Minibinder variants against a bacterial DUF4276 family protein

The target was a bacterial DUF4276 family protein.

Target sequence: MKDLVVVVADKDMQYALRGMLERPQALGIRQIKQDIYSHPLHDPACAQQGVEFMSGFSEQYHYGLLMFDHKGSGREQTHPQELAGAINDDFVRSSWGDRAKVIVLVPELEVWVWNDSPHVGRIAGWEGNSQQLCSWLIEQGYLQEGEAKPARPKKAFEAVLRQSRTPRSSSLYLELARTVSLARCSDVAFLEFKRILQDWFPPL

Starting binder sequence: GFRSVMEELERLLSQLDATVKAGLSPANTARILDLMDQILETFKANKNGLTESQKKEMRDFARRFLEVMLVFHKKEEAQ

This is the structural model for those sequences.
């Protein structure tokens, strides 16, 4: 029986999670055996039917994690914390009990891997240094002066890919997750993600 | 009633399994996604008011649905 199943909203997230879970020391957990699946119907299905989708996994894994973006979920009018609470309550009433949790991403996964690291620029194919990248993003309207991360990190990343003529692919998210500093990520959903994993899988 | 819900779910799963086995052409992939959506909507519409025996039947169905979904995912990754 494997330790963890993760259901995510798309392949980019699947590849990012694969890269992150290759780094148990960076996450503050023991090594685990896991499977990561993308939901074929993406964020709306995760938000509205995710507990049902995961019900078939409940006797196959010790723990379960459901992850999707708040934006695009069809539940944008519900506050992310309230939405997560409601879905966690549904898990408790299911065959999972307290063995499954949801992570509602705000704004989206790219905020976890978007830091001031030169790795983001290099992986996107940016030819300049990090200061030039930040200046370009400010000029293009993706980054506000004084802010460490774009408000729309996916659009910002895709703009850098277009400018650099780098083809978009899910493998870029795997490489980002393998490379960027996870210790510097202060995103609320990421810290909750780490806290849940550390509770379930404390280091040996 | 519940029996007709299970008959519909069994029919949808049979069609899903056959479509996945036929291969992942663009037409088949669109069909697979449509069948998955119909199965999940049927789960959601019928999750309340179930007896313990009916809940067990739904969990057993969900496990079989998972098995088909895992075959789909494996084939999708092979492309």

Nothing was measured in the laboratory; all structures and outcomes are computational predictions.

With Met69Phe in the binder, the predicted result was a large improvement in binding. Met69, on helix 3, had rested against target Phe53 alone, whereas the phenylalanine also reached target Tyr37 and Pro40. A broad, rigid ring probably filled this aromatic and proline surface better than a slender methionine. This design became the current lead.

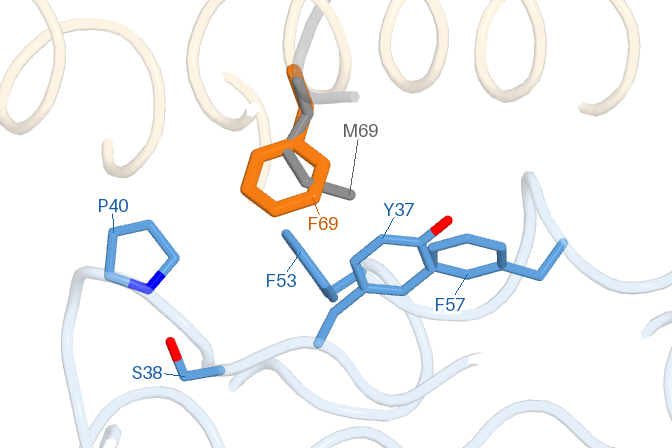
Met69Phe near target Tyr37, Pro40, Phe53 and Phe57, with the old side chain in gray, the new one in orange and target residues in blue. Throughout, dashed lines are the polar contacts of just the one model drawn; the discussion ignores those that don't recur across predictions.

Once Phe69Arg was in the sequence, predicted affinity was far lower. The binder could no longer be placed reliably on the target, so the arginine's contacts were unknown. Burying a charge where the ring had met target Tyr37, Pro40 and Phe53 was likely costly. Phe69 was retained.

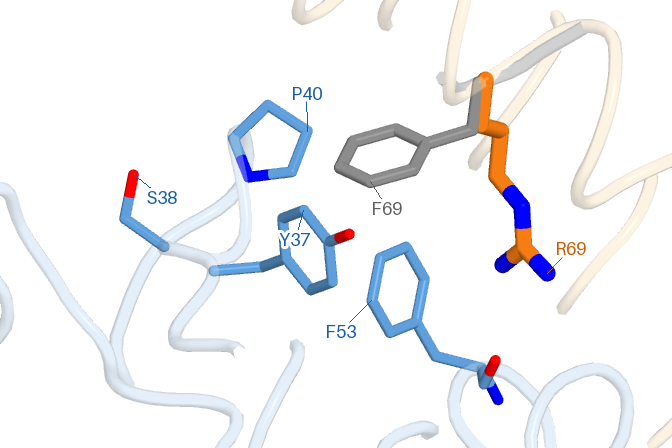
Phe69Arg superimposed on the earlier design's pose, with target Tyr37, Ser38, Pro40 and Phe53.

As for Leu33Lys, the binder was predicted to hold the target about as tightly as the current lead. Both side chains at this helix 2 position lay against target Pro40 and Leu41, suggesting that the hydrocarbon stem of lysine could stand in for leucine. Binder Met36 also gained contact with target Phe53, and binder Asp37 with target Leu41, without net benefit. The mutation was not kept.

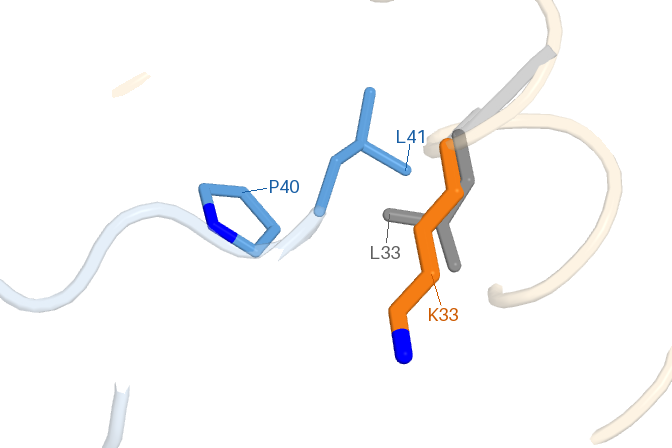
Leu33Lys beside target Pro40 and Leu41.

With Arg59Lys in place, the modelled binder bound about the same. Arg59, on helix 3, had only grazed target Glu59 and Ser95, while the lysine settled against target Glu59 and formed a salt bridge with it. Surface ion pairs compete with water, which may be why this one brought no advantage. The current lead was unchanged.

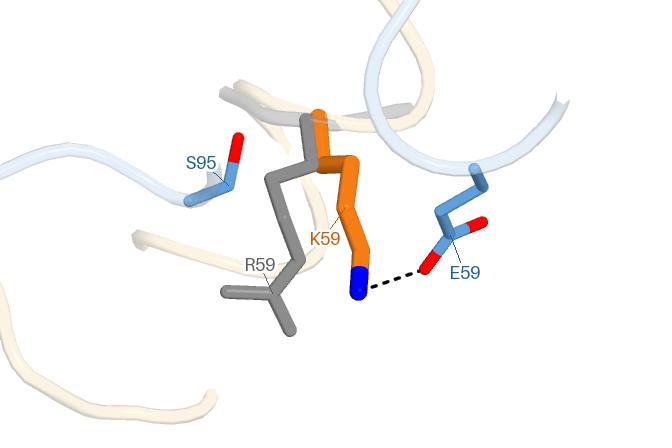
Arg59Lys with target Glu59 and Ser95.

The Lys47Gln/Ala62Lys variant was predicted to leave the binder much less able to bind. Binder Lys47, in a loop, had formed a salt bridge with target Glu52, which the glutamine scarcely reached. On helix 3, Ala62 had fitted against target Ser55, and the lysine hydrogen-bonded to that residue instead. The lost charge pair, the added bulk at a close approach, or both could have been responsible. Neither mutation was carried forward.

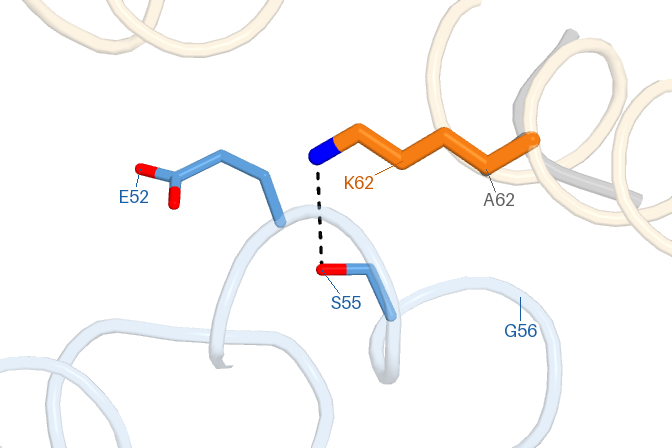
Ala62Lys with target Glu52, Ser55 and Gly56.

The computed effect of Arg63Tyr on binding was roughly neutral. This helix 3 position exchanged a salt bridge with target Glu59 for packing against target Gln60. Either the two interactions were of similar worth or neither contributed much. Arg63 stayed.

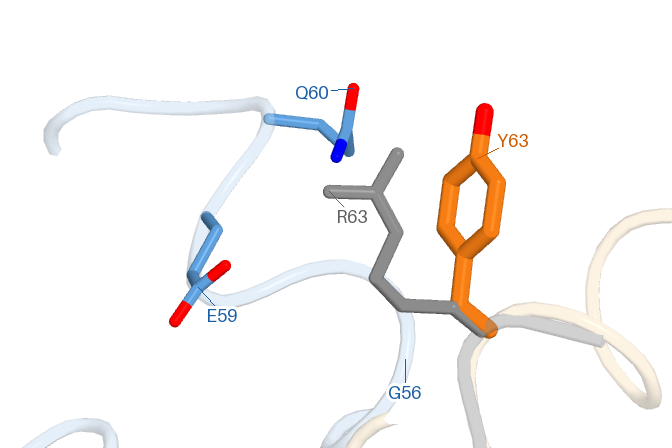
Arg63Tyr near target Gly56, Glu59 and Gln60.

When the binder took on Arg59Gln, the result was an improvement in predicted binding. In place of the arginine's glancing contacts with target Glu59 and Ser95, the glutamine hydrogen-bonded to the backbone of target Ser55 and to target Ser58 and Ser95. A shorter, neutral amide that both donates and accepts hydrogen bonds seemed to suit this serine-rich patch better than arginine or lysine. This design became the current lead, with Phe69 already in place.

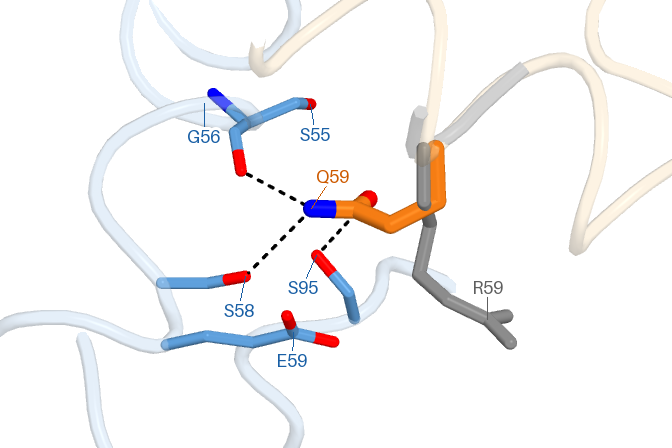
Arg59Gln among target Ser55, Gly56, Ser58, Glu59 and Ser95.

After Phe65Leu was introduced, computed affinity was essentially unchanged. In the current lead, Phe65 on helix 3 only brushed target Phe53, and the leucine made no consistent contact with the target. Binder Met36 came to rest on target Phe53, perhaps making up for what little was lost. The mutation was set aside.

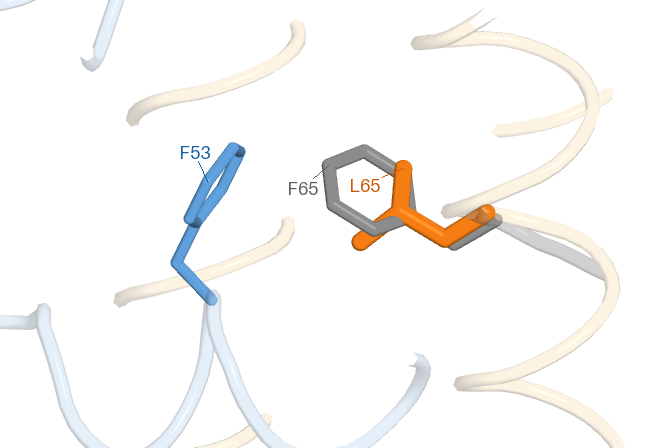
Phe65Leu beside target Phe53.

In the case of Leu33Asn, the binder was predicted to hold the target more loosely. Leucine had covered target Pro40 and Leu41, but asparagine kept only the Leu41 contact. Given that lysine had been tolerated, the position appeared to need enough hydrocarbon length to reach the proline, which a short polar side chain lacks. Leu33 was retained.

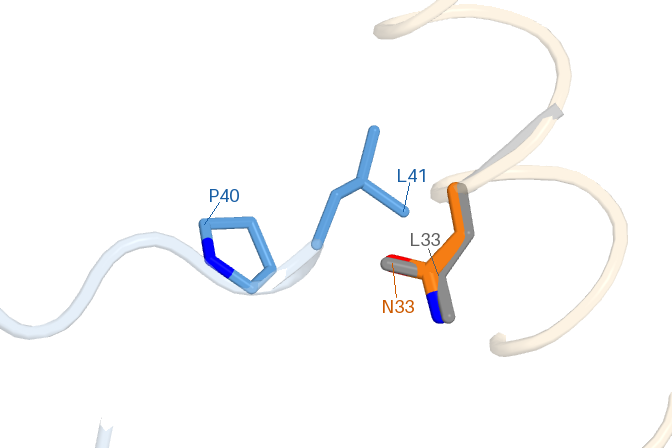
Leu33Asn with target Pro40 and Leu41.

With Leu40Glu/Arg63Trp in place, the binder was expected to bind far worse. Leu40, on helix 2, had nestled against target Gln49, Glu52 and Phe53, and binder Arg63 had paired with target Glu59. The variant had no dependable bound arrangement from which to read new contacts. A carboxylate beside target Phe53 and the acidic Glu52 was a plausible cause, although the bulky tryptophan could not be excluded. Both mutations were dropped.

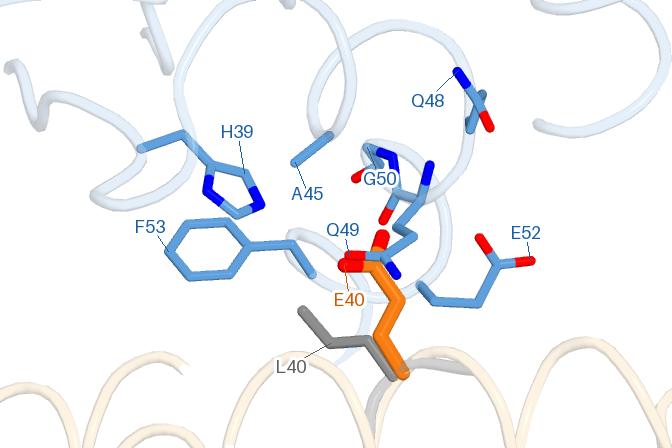
Leu40Glu superimposed on the earlier design's pose, near target His39, Gln49, Glu52 and Phe53.

The Lys47Tyr/His73Tyr variant was predicted to leave the binder about as able to bind as before. Loop position 47 gave up salt bridges with target Glu52 and Asp90 and leaned on target Ser94 instead. On helix 3, Tyr73 preserved the histidine's contact with target Tyr37 and added hydrogen bonds to target Gln14 and the backbone of target Ser38. Gains at one site may have offset losses at the other. The current lead stood.

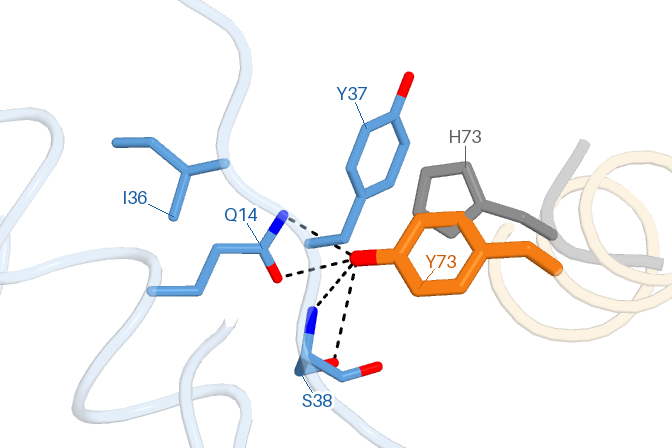
His73Tyr with target Gln14, Ile36, Tyr37 and Ser38.

The modelled effect of Met36Leu/Leu40Gln on binding was strongly detrimental. On helix 2, Leu36 met target Pro40 as methionine had. Gln40 still lay against target Gln49 and Phe53 and hydrogen-bonded to target His39, but lacked the leucine's contact with target Glu52. Binder Asp37 lost its hydrogen bond to target Gln49, binder Glu41 its packing there, and binder Lys44 its hydrogen bond to the backbone of target Gln48. These losses suggested a less well seated helix 2, despite new packing and a salt bridge between binder Glu76 and target Lys11. The mutations were not tested separately, and neither was kept.

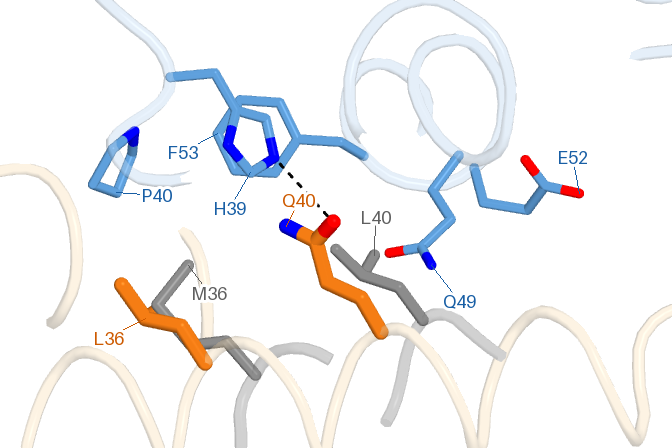
Met36Leu/Leu40Gln with target His39, Pro40, Gln49, Glu52 and Phe53.

When the binder took on Leu40Gln/Glu41Ser, the predicted result was a loss of binding. Gln40 again touched target Gln49 and Phe53 and traded the contact with target Glu52 for a hydrogen bond to target His39. Ser41 kept the glutamate's hydrogen bond to target Gln49 but not its packing. That both Gln40 designs fared poorly suggested that a polar amide was a weak substitute for leucine, though neither isolated it. This pair was also discarded.

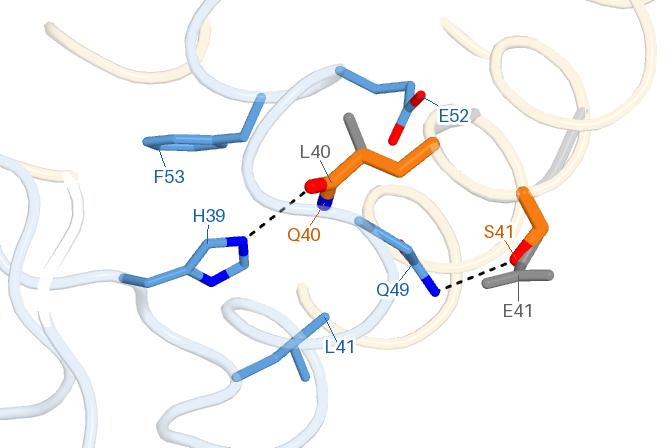
Leu40Gln/Glu41Ser with target His39, Leu41, Gln49, Glu52 and Phe53.

Once Glu41Asp was in the sequence, predicted affinity stayed about level. The shorter acid on helix 2 still hydrogen-bonded to target Gln49 but no longer packed against it, implying that this packing mattered little. Glu41 remained in the current lead.

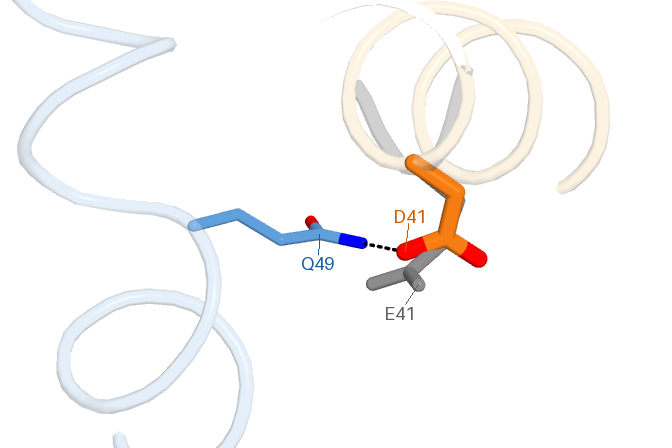
Glu41Asp beside target Gln49.

As for Phe43Met/Leu66Val, the binder was predicted to hold the target more tightly. On helix 2, Met43 kept the phenylalanine's contact with target Glu52 but not with target Ser55. On helix 3, Val66 sat against target Gly56 and Phe57 as leucine had. Binder Phe69 and Leu70 now reached target Phe57 and binder Glu77 hydrogen-bonded to target Gln14, while binder Ala62 left target Ser55. The smaller side chains may have let helix 3 settle more favorably, though neither could be credited alone. Both entered the current lead.

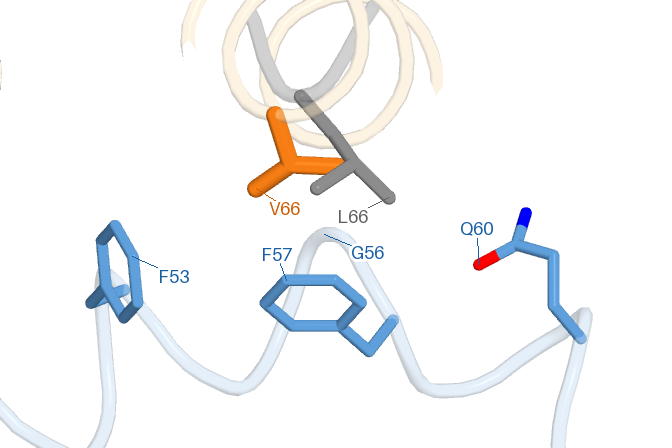
Leu66Val with target Phe53, Gly56, Phe57 and Gln60.

With Glu41Tyr in place, the binder was expected to bind much the same. The glutamate had both hydrogen-bonded to and packed against target Gln49, whereas the tyrosine hardly met it. As with aspartate, the result suggested that binder position 41 contributed little. The mutation was not adopted.

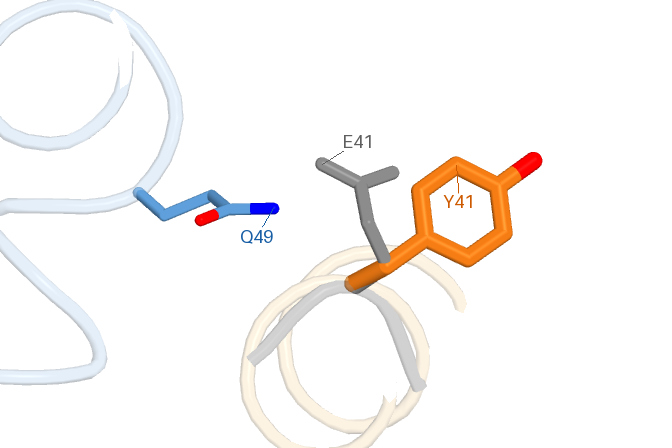
Glu41Tyr beside target Gln49.

The Leu40Phe variant was predicted to leave the binder less able to bind. The ring contacted target Gln49, Glu52 and Phe53, just as leucine had. However, binder Glu41 and Leu70 lost their packing against target Gln49 and Phe57, respectively, and binder Glu77 lost its hydrogen bond to target Gln14. The extra bulk probably shifted the binder enough to loosen contacts on both helices. Leu40 was retained.

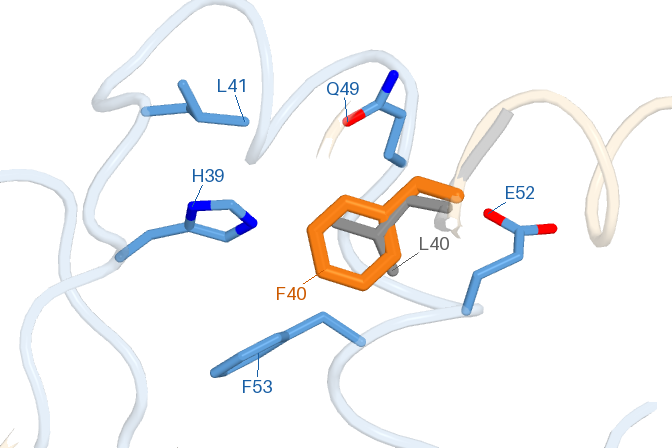
Leu40Phe among target His39, Leu41, Gln49, Glu52 and Phe53.

The computed effect of Lys47Glu/His73Trp on binding was about neutral. Binder position 47 lost its salt bridges with target Glu52 and Asp90 and placed a negative charge near the former. Trp73 spread over target Gln14, Tyr37 and Ser38, where histidine had met only Tyr37. Binder Glu41 and Glu77 also lost their contacts with target Gln49 and Gln14, respectively. The broader ring may have compensated, but the contacts did not fully explain the tolerance. Neither mutation was kept.

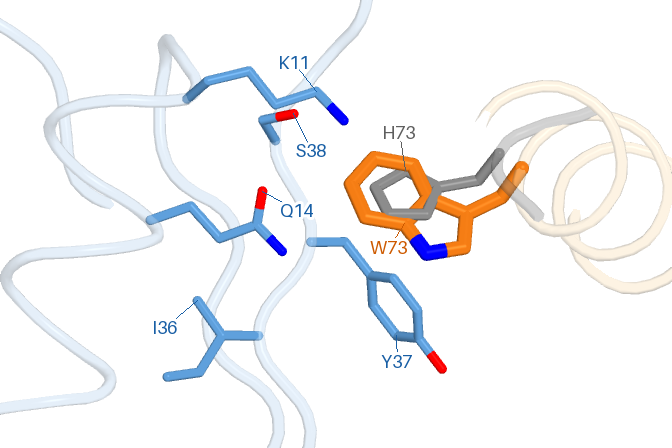
His73Trp with target Lys11, Gln14, Ile36, Tyr37 and Ser38.

The best design overall carried Phe43Met/Arg59Gln/Leu66Val/Met69Phe. It was predicted to bind far better than the starting binder, and its interface was modelled with confidence.

Final binder sequence: GFRSVMEELERLLSQLDATVKAGLSPANTARILDLMDQILETMKANKNGLTESQKKEMQDFARRFVEVFLVFHKKEEAQ

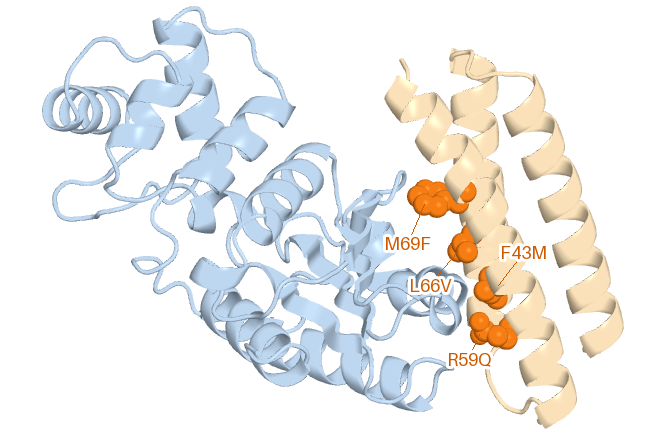
The final complex, with the target in pale blue, the binder in pale orange and the side chains that differ from the start as orange spheres.

The predictions favored a binder whose helices 2 and 3 covered the nonpolar surface of target Tyr37, Pro40, Leu41, Phe53 and Phe57 with side chains of matching size. On the binder, this meant phenylalanine at 69, leucine at 40, a side chain at 33 with enough hydrocarbon to reach target Pro40, and the smaller pairing of Met43 with Val66. At position 59 they favored a neutral glutamine, hydrogen-bonded to the target's serines, over a positive charge. Binder positions 41, 63 and 65 tolerated the single mutations tried, and larger aromatics at 73 were tolerated alongside changes at 47. The predictions argued against arginine at 69, a short polar residue at 33 and extra bulk at 40. On the evidence of paired mutations only, they also disfavored a polar or charged residue at 40, and lysine at 62 combined with loss of the binder's Lys47 salt bridge.